# A nanobody interface on a Sphingopyxis toxin

The nanobody covered a surface of a Sphingopyxis toxin formed by several strands, the loops beside them and parts of the helices near either end of the chain. All structures and binding outcomes described here were computed, not measured.

Target sequence: MAVRPEAEADIEDVADYTIEQWGAEQARHYVSDLRKAIEGLATNGLRHREEADVFPGLRRARSGHHLIFYLIDDERVDVLRLLHERRDAMRHLKG

Starting nanobody: QVQLQESGGGLVQAGGSLRLSCAASGNIRYDSFTGWYRQAPGKEREFVAAIVGEDLTVYADSVKGRFTISRDNAKNTVYLQMNSLKPEDTAVYYCASVFLYYWGQGTQVTVSS

Co-folded model of the target and the binder:
Amino acid sequence: MAVRPEAEADIEDVADYTIEQWGAEQARHYVSDLRKAIEGLATNGLRHREEADVFPGLRRARSGHHLIFYLIDDERVDVLRLLHERRDAMRHLKG
Amino acid sequence: QVQLQESGGGLVQAGGSLRLSCAASGNIRYDSFTGWYRQAPGKEREFVAAIVGEDLTVYADSVKGRFTISRDNAKNTVYLQMNSLKPEDTAVYYCASVFLYYWGQGTQVTVSS
Repeated sequence: MAVRPEAEADIEDVADYTIEQWGAEQARHYVSDLRKAIEGLATNGLRHREEADVFPGLRRARSGHHLIFYLIDDERVDVLRLLHERRDAMRHLKG
Repeated sequence: QVQLQESGGGLVQAGGSLRLSCAASGNIRYDSFTGWYRQAPGKEREFVAAIVGEDLTVYADSVKGRFTISRDNAKNTVYLQMNSLKPEDTAVYYCASVFLYYWGQGTQVTVSS
């Protein structure tokens, strides 16, 4: 399991926003759920749909209102980014 | 905001080479994704290559072994080295960052027989 620096920064941004909107207790629960979802990719990561239109091997998983973008190759999960569901550019890739 | 500018396109004979550049500016902190996409007239935009960080590269099957993506962090620039070009590679090439939130204006690549 590897969480890239960009994804760690995304998680911190989510935590900061959630604290501002709903307070520290809610933010801790939300971020804990995100972290659990990320850790679960080691077990469930191949069950999520591949987003081959973006690039080969890319997958996404949902936790709450955020999407976790990652690669998985045999035994290794590489978490690339987290984006809010309303900012998922993958839905608009068709040109 | 992130701004992307492609350069390096042009006209080249089949079998030739070009190097495309994607220069990034603006608020690019922590952005390590850059992808290249291309669109030929009358076709959908398709994935070509992507780089994440310094060492993770992904290629479309149609370009593997001919194209190489690389990054120069000091210049905030991503390169696409295109070798053994074919007429089928003719397209407008776009770079994208922040998982496709930001796009450049495109650069034309034309490969003649």

Residues are numbered sequentially along each chain, without an antibody numbering scheme. Each step mutated the parent sequence, meaning the best binder found up to that point.

## CDR2 and the neighbouring loops

The first variant, Val52Ile + Leu56Arg in CDR2, had higher predicted affinity than the starting nanobody and became the parent sequence. Ile52 kept valine's contact with target Arg4 and also reached Phe55 and Leu80. Arg56 lay against target Leu71, as leucine had, while adding salt bridges to Asp73 and Asp78, despite the nearby positive charge of Arg76. Either fuller packing or charge pairing could explain the gain.

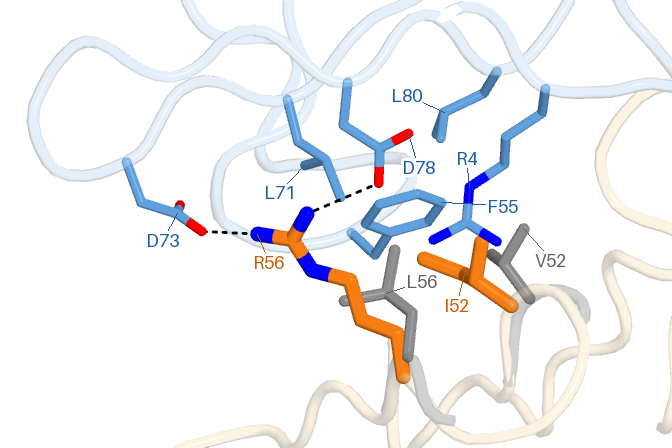
Val52Ile + Leu56Arg near target Arg4, Phe55, Leu71, Asp73, Asp78 and Leu80, with old side chains in gray, new ones in orange and target residues in blue. These views use one predicted model apiece and draw its polar contacts as dashes; a bond that most other predictions lack is treated as absent in the text.

With Tyr30His + Ile52Thr, the binder was predicted to bind less avidly, and the pair was discarded. In CDR1, Tyr30 had packed against target Ala9 and made a backbone hydrogen bond to Arg81, whereas histidine only grazed them. The smaller, polar Thr52 lost target Phe55 and Leu80, plausibly leaving that hydrophobic surface poorly covered.

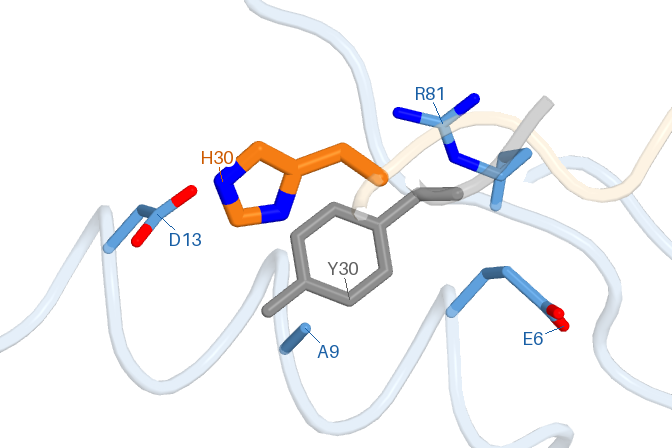
Tyr30His beside target Glu6, Ala9 and Arg81.

Under the Val58Ile + Val98Ile variant, interaction with the target was predicted to be favoured, and both mutations were carried forward. Ile58 in CDR2 retained target Phe55 and Pro56 and extended to Leu71, while Ile98 in CDR3 stayed on Phe55. The larger side chains may have filled this nonpolar region better, although binder Ile52 lost target Leu80.

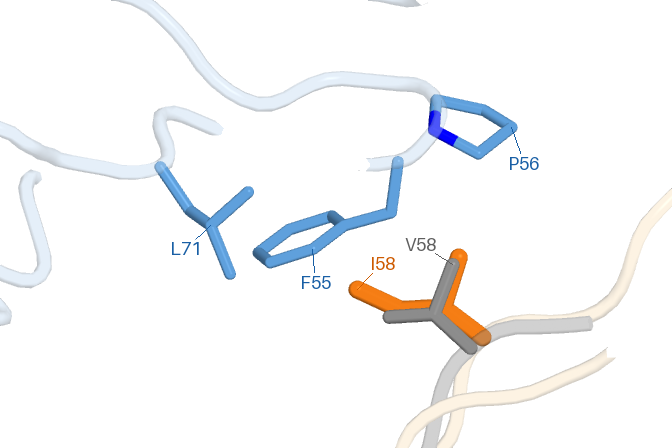
Val58Ile beside target Phe55, Pro56 and Leu71.

## CDR3 and the flanking contacts

When Tyr59Trp + Phe99Ile was introduced, predicted binding weakened, so the parent sequence stood. Tyr59 in CDR2 had only brushed target Pro56, and tryptophan found no stable partner. Ile99 in CDR3 met the same target residues as phenylalanine (Leu58, Phe69, Leu80 and Arg81), but the binder shifted and its Phe33 lost Arg4, Glu6 and Arg81. The branched side chain may have seated differently from a flat ring.

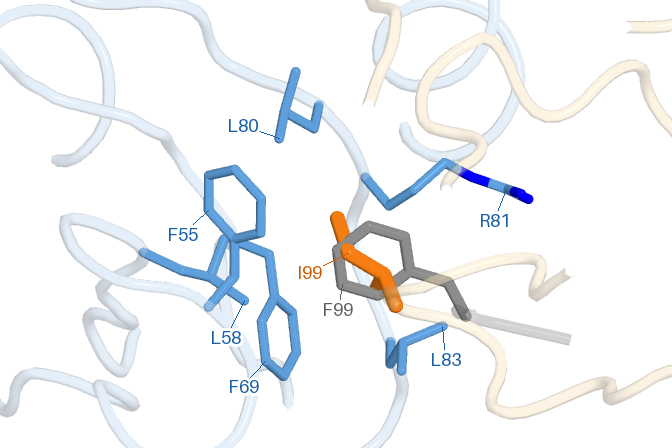
Phe99Ile among target Leu58, Phe69, Leu80 and Arg81.

Variant Ile52Met + Tyr101Asn had a predicted affinity similar to that of the parent sequence and was not kept. Met52 held target Phe55 and exchanged Arg4 for Leu71 and Leu80. In CDR3, Tyr101 had lain against target Leu83, Arg87, Asp88 and Arg91, hydrogen bonding to Asp88; asparagine bonded to His92 instead.

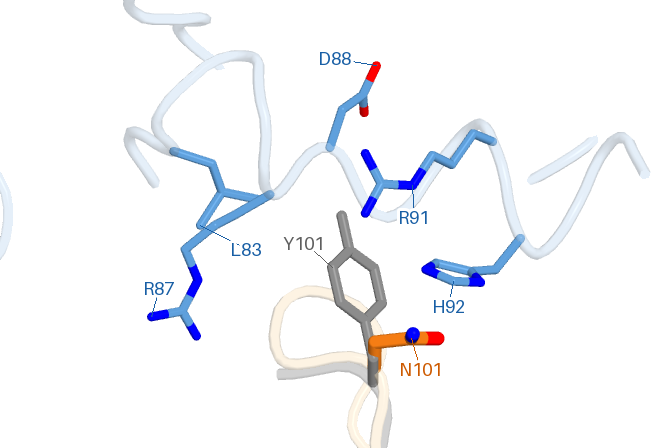
Tyr101Asn near target Leu83, Arg87, Asp88, Arg91 and His92.

With Tyr30Gly, the binder was expected to bind much as before, and the parent sequence was retained. Removing the ring gave up packing on target Glu6 and Ala9, while binder Asp31 gained a salt bridge to Arg81. Tyr30 thus seemed dispensable, which pointed to Thr52 as the likelier liability in the second step.

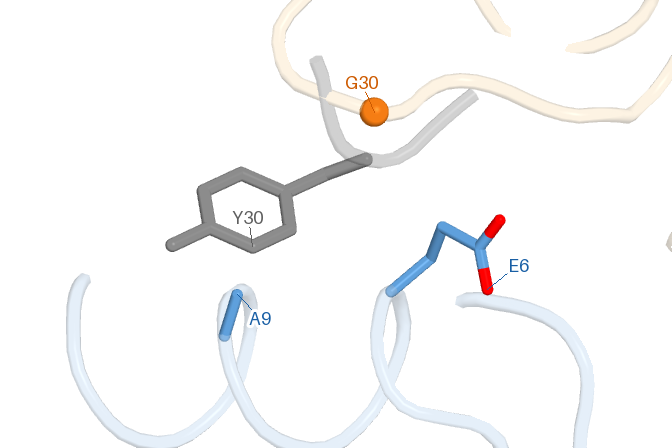
Tyr30Gly beside target Glu6 and Ala9.

Under Ser32Phe + Ile58Leu + Phe99Tyr, the interaction was predicted to be strongly disfavoured, and the variant was dropped. No reliable binding arrangement emerged, so new contacts could not be assessed. Phenylalanine removed the CDR1 hydroxyl that had bonded to target Glu6, leucine reshaped the contact with Phe55, and tyrosine added a hydroxyl at a largely hydrophobic site. Any of these could have contributed.

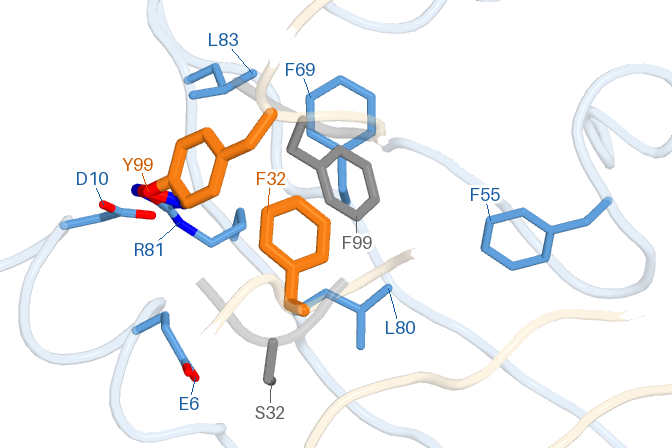
Phe99Tyr and Ser32Phe with target Glu6, Phe69, Leu80 and Arg81.

Introducing Phe99Glu alone weakened predicted binding sharply, and it was rejected. Glutamate formed a salt bridge with target Arg81 but abandoned Leu58, Phe69 and Leu80. The binder moved, and its Ser32 lost a hydrogen bond to target Glu6. A charge pair apparently could not replace the ring's hydrophobic packing.

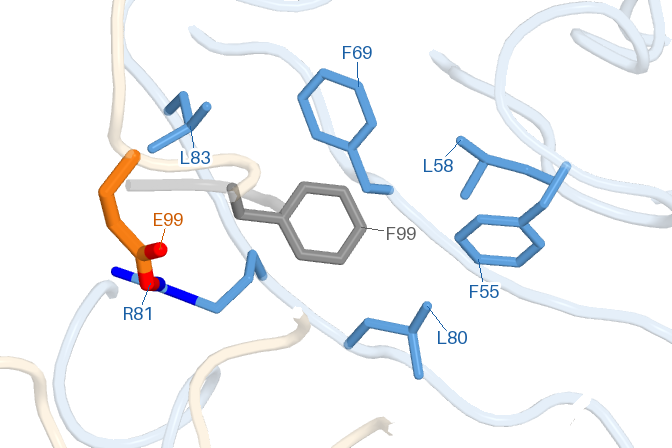
Phe99Glu among target Leu58, Phe69, Leu80 and Arg81.

Variant Tyr30Leu + Ser32Ala matched the parent sequence in predicted affinity and was set aside. Leu30 made no lasting contact, and Ala32 rested against target Glu6 without serine's hydrogen bonds. Binder Asp31 again paired with target Arg81, perhaps compensating. The serine hydroxyl therefore did not appear essential.

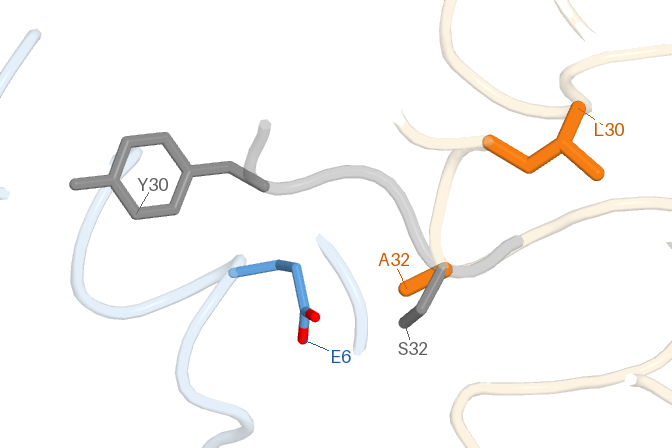
Tyr30Leu + Ser32Ala beside target Glu6, with the old binder laid onto the new pose.

With Gly53Ser + Phe99Arg, the binder was predicted to bind far less avidly, and neither mutation was kept. Gly53 in CDR2 had been in only marginal contact with target Arg4. The variant could not be placed with confidence, but arginine at 99 would bring a positive charge to hydrophobic residues and target Arg81, a plausible source of the loss.

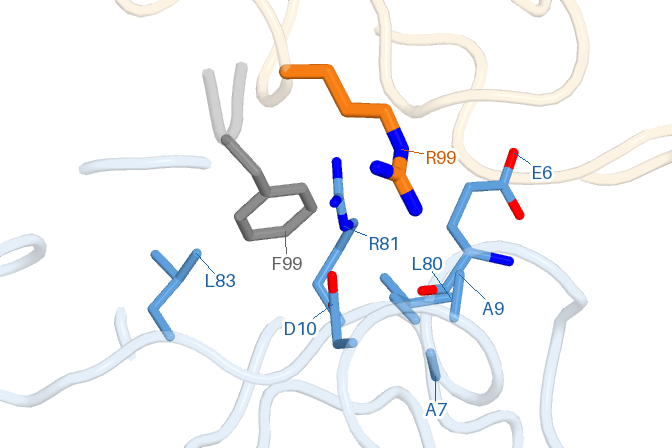
Phe99Arg near target Leu80, Arg81 and Leu83, with the variant laid onto the earlier design's pose.

Under Arg56Gly + Phe99Val + Tyr101Thr, the modelled interaction was strongly disfavoured, and the parent sequence again stood. No dependable complex was obtained. The mutations removed the side chain that paired with target Asp73 and Asp78 as well as both CDR3 rings, so their effects could not be separated.

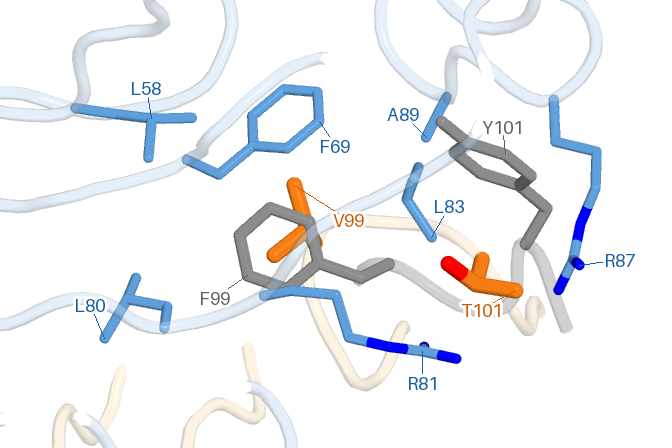
Phe99Val and Tyr101Thr with target Leu58, Phe69, Leu80, Arg81, Leu83 and Arg87.

## The three loops along the target's strands

When Phe33Tyr + Leu100His was introduced, predicted binding stayed about the same, and the pair was not adopted. In CDR1, Tyr33 preserved the ring's packing on target Arg4, Glu6, Leu80 and Arg81, adding hydrogen bonds to Glu6 and the Leu80 backbone. His100 in CDR3, like leucine, only skimmed Arg81. The contacts did not explain why the added bonds brought no net benefit.

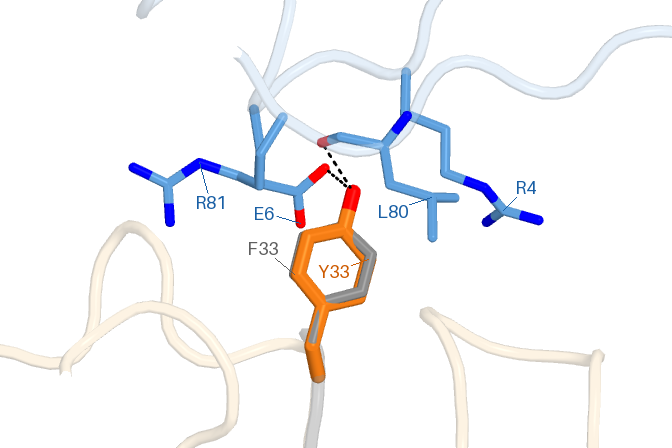
Phe33Tyr among target Arg4, Glu6, Leu80 and Arg81.

Variant Asp31Asn + Arg56His + Ile98Phe had much lower predicted affinity and was discarded. Asn31 lost aspartate's slight contact with target Glu6 and Arg81, and His56 kept Leu71 but not the salt bridges. Phe98 moved from target Phe55 to Leu58 and Phe69, while binder Phe99 lost Leu58 and the pose changed. The new ring may have competed with Phe99 for space.

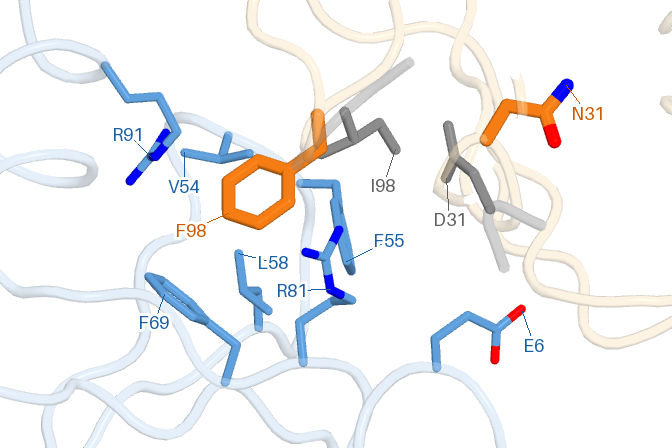
Ile98Phe and Asp31Asn with target Glu6, Phe55, Leu58, Phe69 and Arg81.

With Ile52Tyr, the binder was predicted to bind less avidly, so isoleucine stayed. Tyrosine kept target Arg4 but traded Phe55 for Leu71, which binder Arg56 then no longer touched. Since threonine had also lost Phe55 and methionine had retained it, this position seemed to suit a medium-sized nonpolar side chain able to reach that ring.

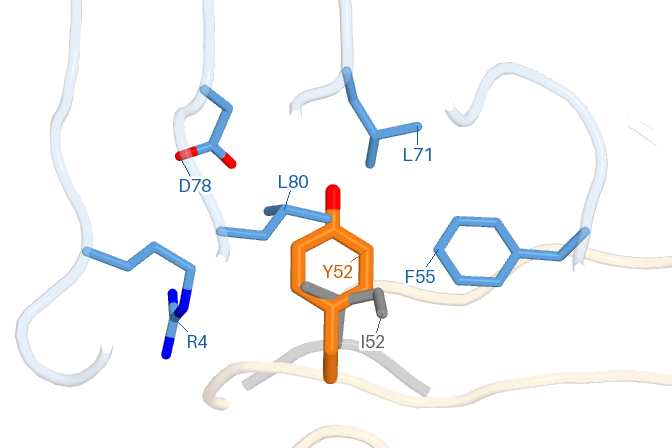
Ile52Tyr near target Arg4, Phe55 and Leu71.

Under Asp31Asn + Arg56Asn + Tyr101Gly, the interaction was predicted to be essentially unaffected, and the variant was not carried forward. Asn31 had no stable partner, Asn56 lost target Leu71 and the salt bridges to Asp73 and Asp78, and Gly101 merely grazed Ala89. Binder Ile52 gained a backbone hydrogen bond to target Arg4, and framework Trp103 reached Leu93, possibly offsetting the losses.

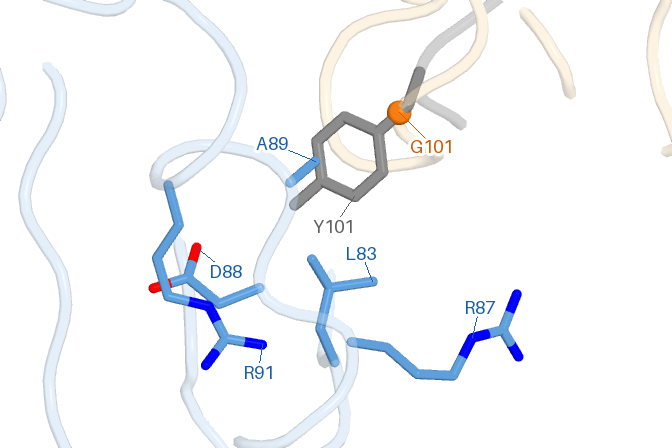
Tyr101Gly near target Leu83, Arg87, Asp88, Ala89 and Arg91.

Introducing Phe99Leu weakened predicted binding, and phenylalanine was retained. Leucine kept target Phe69 and Arg81 but lost Leu58 and Leu80, while binder Phe33 slipped off Arg4, Glu6 and Arg81. Hydrophobicity alone appeared insufficient, suggesting that the ring's size and shape helped to position CDR1 as well.

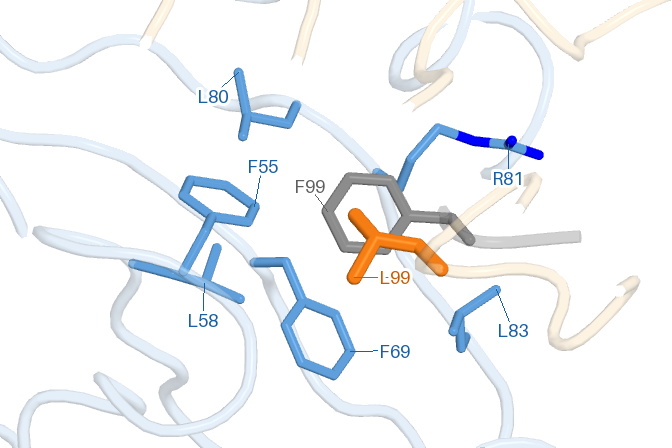
Phe99Leu among target Leu58, Phe69, Leu80 and Arg81.

## The C-terminal helix and the interface rim

Variant Tyr101Gly, now tested alone, had higher predicted affinity and became the parent sequence. Tyrosine's contacts with target Leu83, Arg87, Asp88 and Arg91 disappeared, but binder Phe99 gained Met90, Trp103 gained Leu93, and Asp31 formed a salt bridge with Arg81. Glycine may have let CDR3 settle against the helix. The result also implied that Asp31Asn and Arg56Asn had together cancelled this benefit earlier.

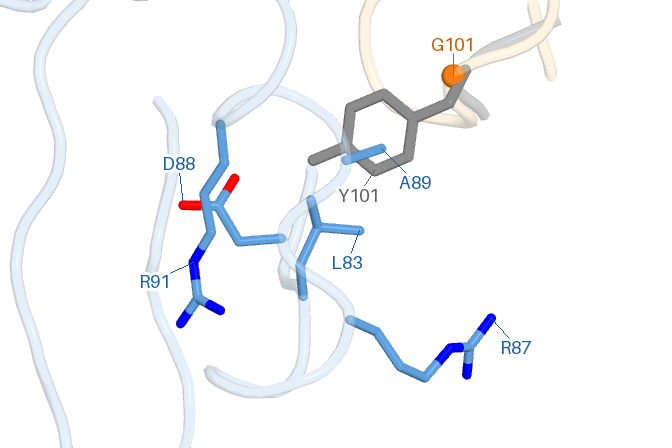
Tyr101Gly beside target Leu83, Arg87, Asp88, Ala89 and Arg91.

With Phe33Tyr + Thr34Gln + Leu100Gln, the binder was predicted to bind more avidly, and all three were kept. Tyr33 again added hydrogen bonds to target Glu6 and the Leu80 backbone, and binder Asp31 gained packing on Glu6. Position 34 in CDR1 remained without a steady partner, and Gln100, like leucine, only brushed target Arg81 and Ala89. Tyr33 was the most visible change, but its earlier neutral result alongside His100 left the credit uncertain.

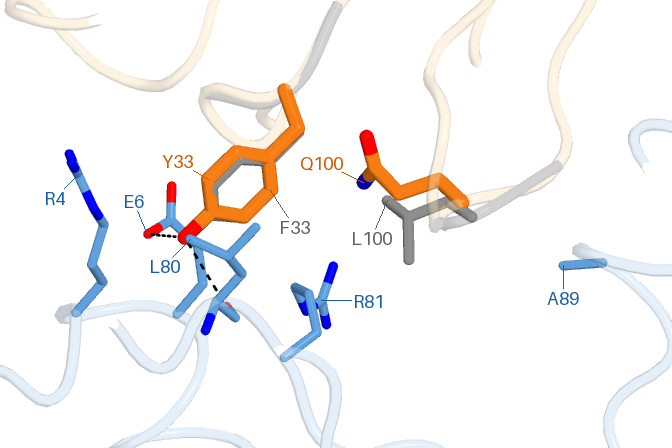
Phe33Tyr and Leu100Gln with target Arg4, Glu6, Leu80, Arg81 and Ala89.

Under Tyr59Glu, the modelled interaction was practically unchanged, and the mutation was not adopted. Tyrosine's faint contact with target Pro56 vanished and glutamate made no steady one, consistent with a peripheral position. Binder Phe99 also lost target Phe55, without evident cost.

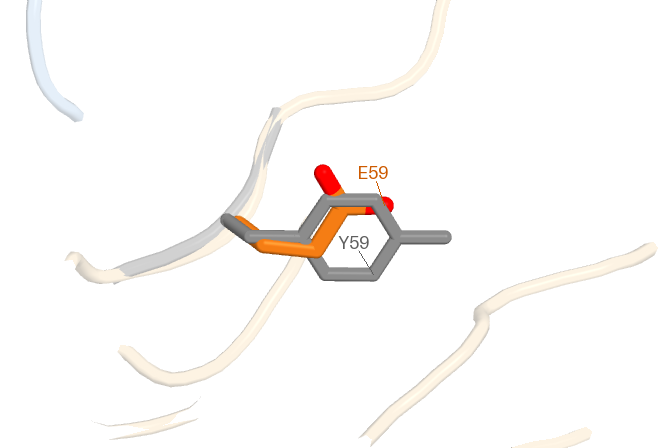
Tyr59Glu, with no target residue close enough to be drawn.

## The interface as a whole

The best design combined Phe33Tyr + Thr34Gln + Val52Ile + Leu56Arg + Val58Ile + Val98Ile + Leu100Gln + Tyr101Gly. It was predicted to bind far better than the starting nanobody, through a confidently modelled interface.

Final nanobody: QVQLQESGGGLVQAGGSLRLSCAASGNIRYDSYQGWYRQAPGKEREFVAAIIGEDRTIYADSVKGRFTISRDNAKNTVYLQMNSLKPEDTAVYYCASIFQGYWGQGTQVTVSS

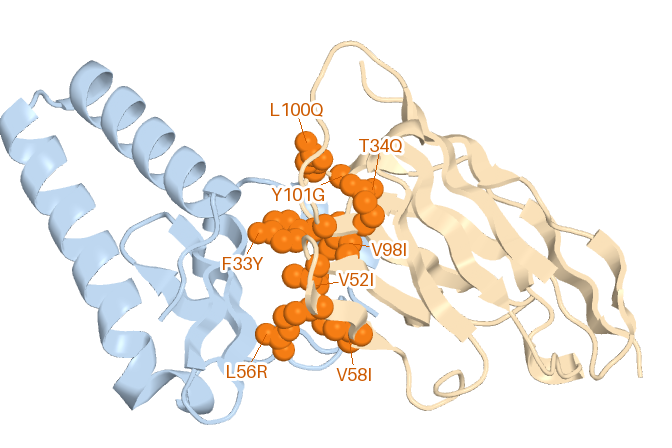
The final complex, with the target in pale blue, the binder in pale orange and side chains that differ from the start as orange spheres.

Above all, the predictions favoured phenylalanine at binder position 99, against target Phe55, Leu58, Phe69, Leu80, Arg81 and Met90. Every variant that replaced it fared worse, including the single mutations to leucine and glutamate. Around target Phe55, they favoured medium-sized aliphatic side chains, with isoleucine at 52, 58 and 98. From the framework, Phe47 covered target Phe55 and Pro56, Tyr37 bonded to the Val54 backbone, and Trp103 met Leu93, although none of these was varied.

At the polar edges, the favoured design placed binder Arg56 against target Asp73 and Asp78, Asp31 against Arg81, and Asp55 against Arg4. Binder Ser32 and Tyr33 hydrogen bonded to target Glu6, with the Tyr33 ring also packing against Arg4, Leu80 and Arg81. Glycine was preferred to tyrosine at 101, while positions 30 and 59 appeared tolerant. The predictions argued against charged or smaller side chains at 99 and tyrosine at 52, and, less certainly because other mutations accompanied them, against threonine at 52 and bulky rings at 32 or 98.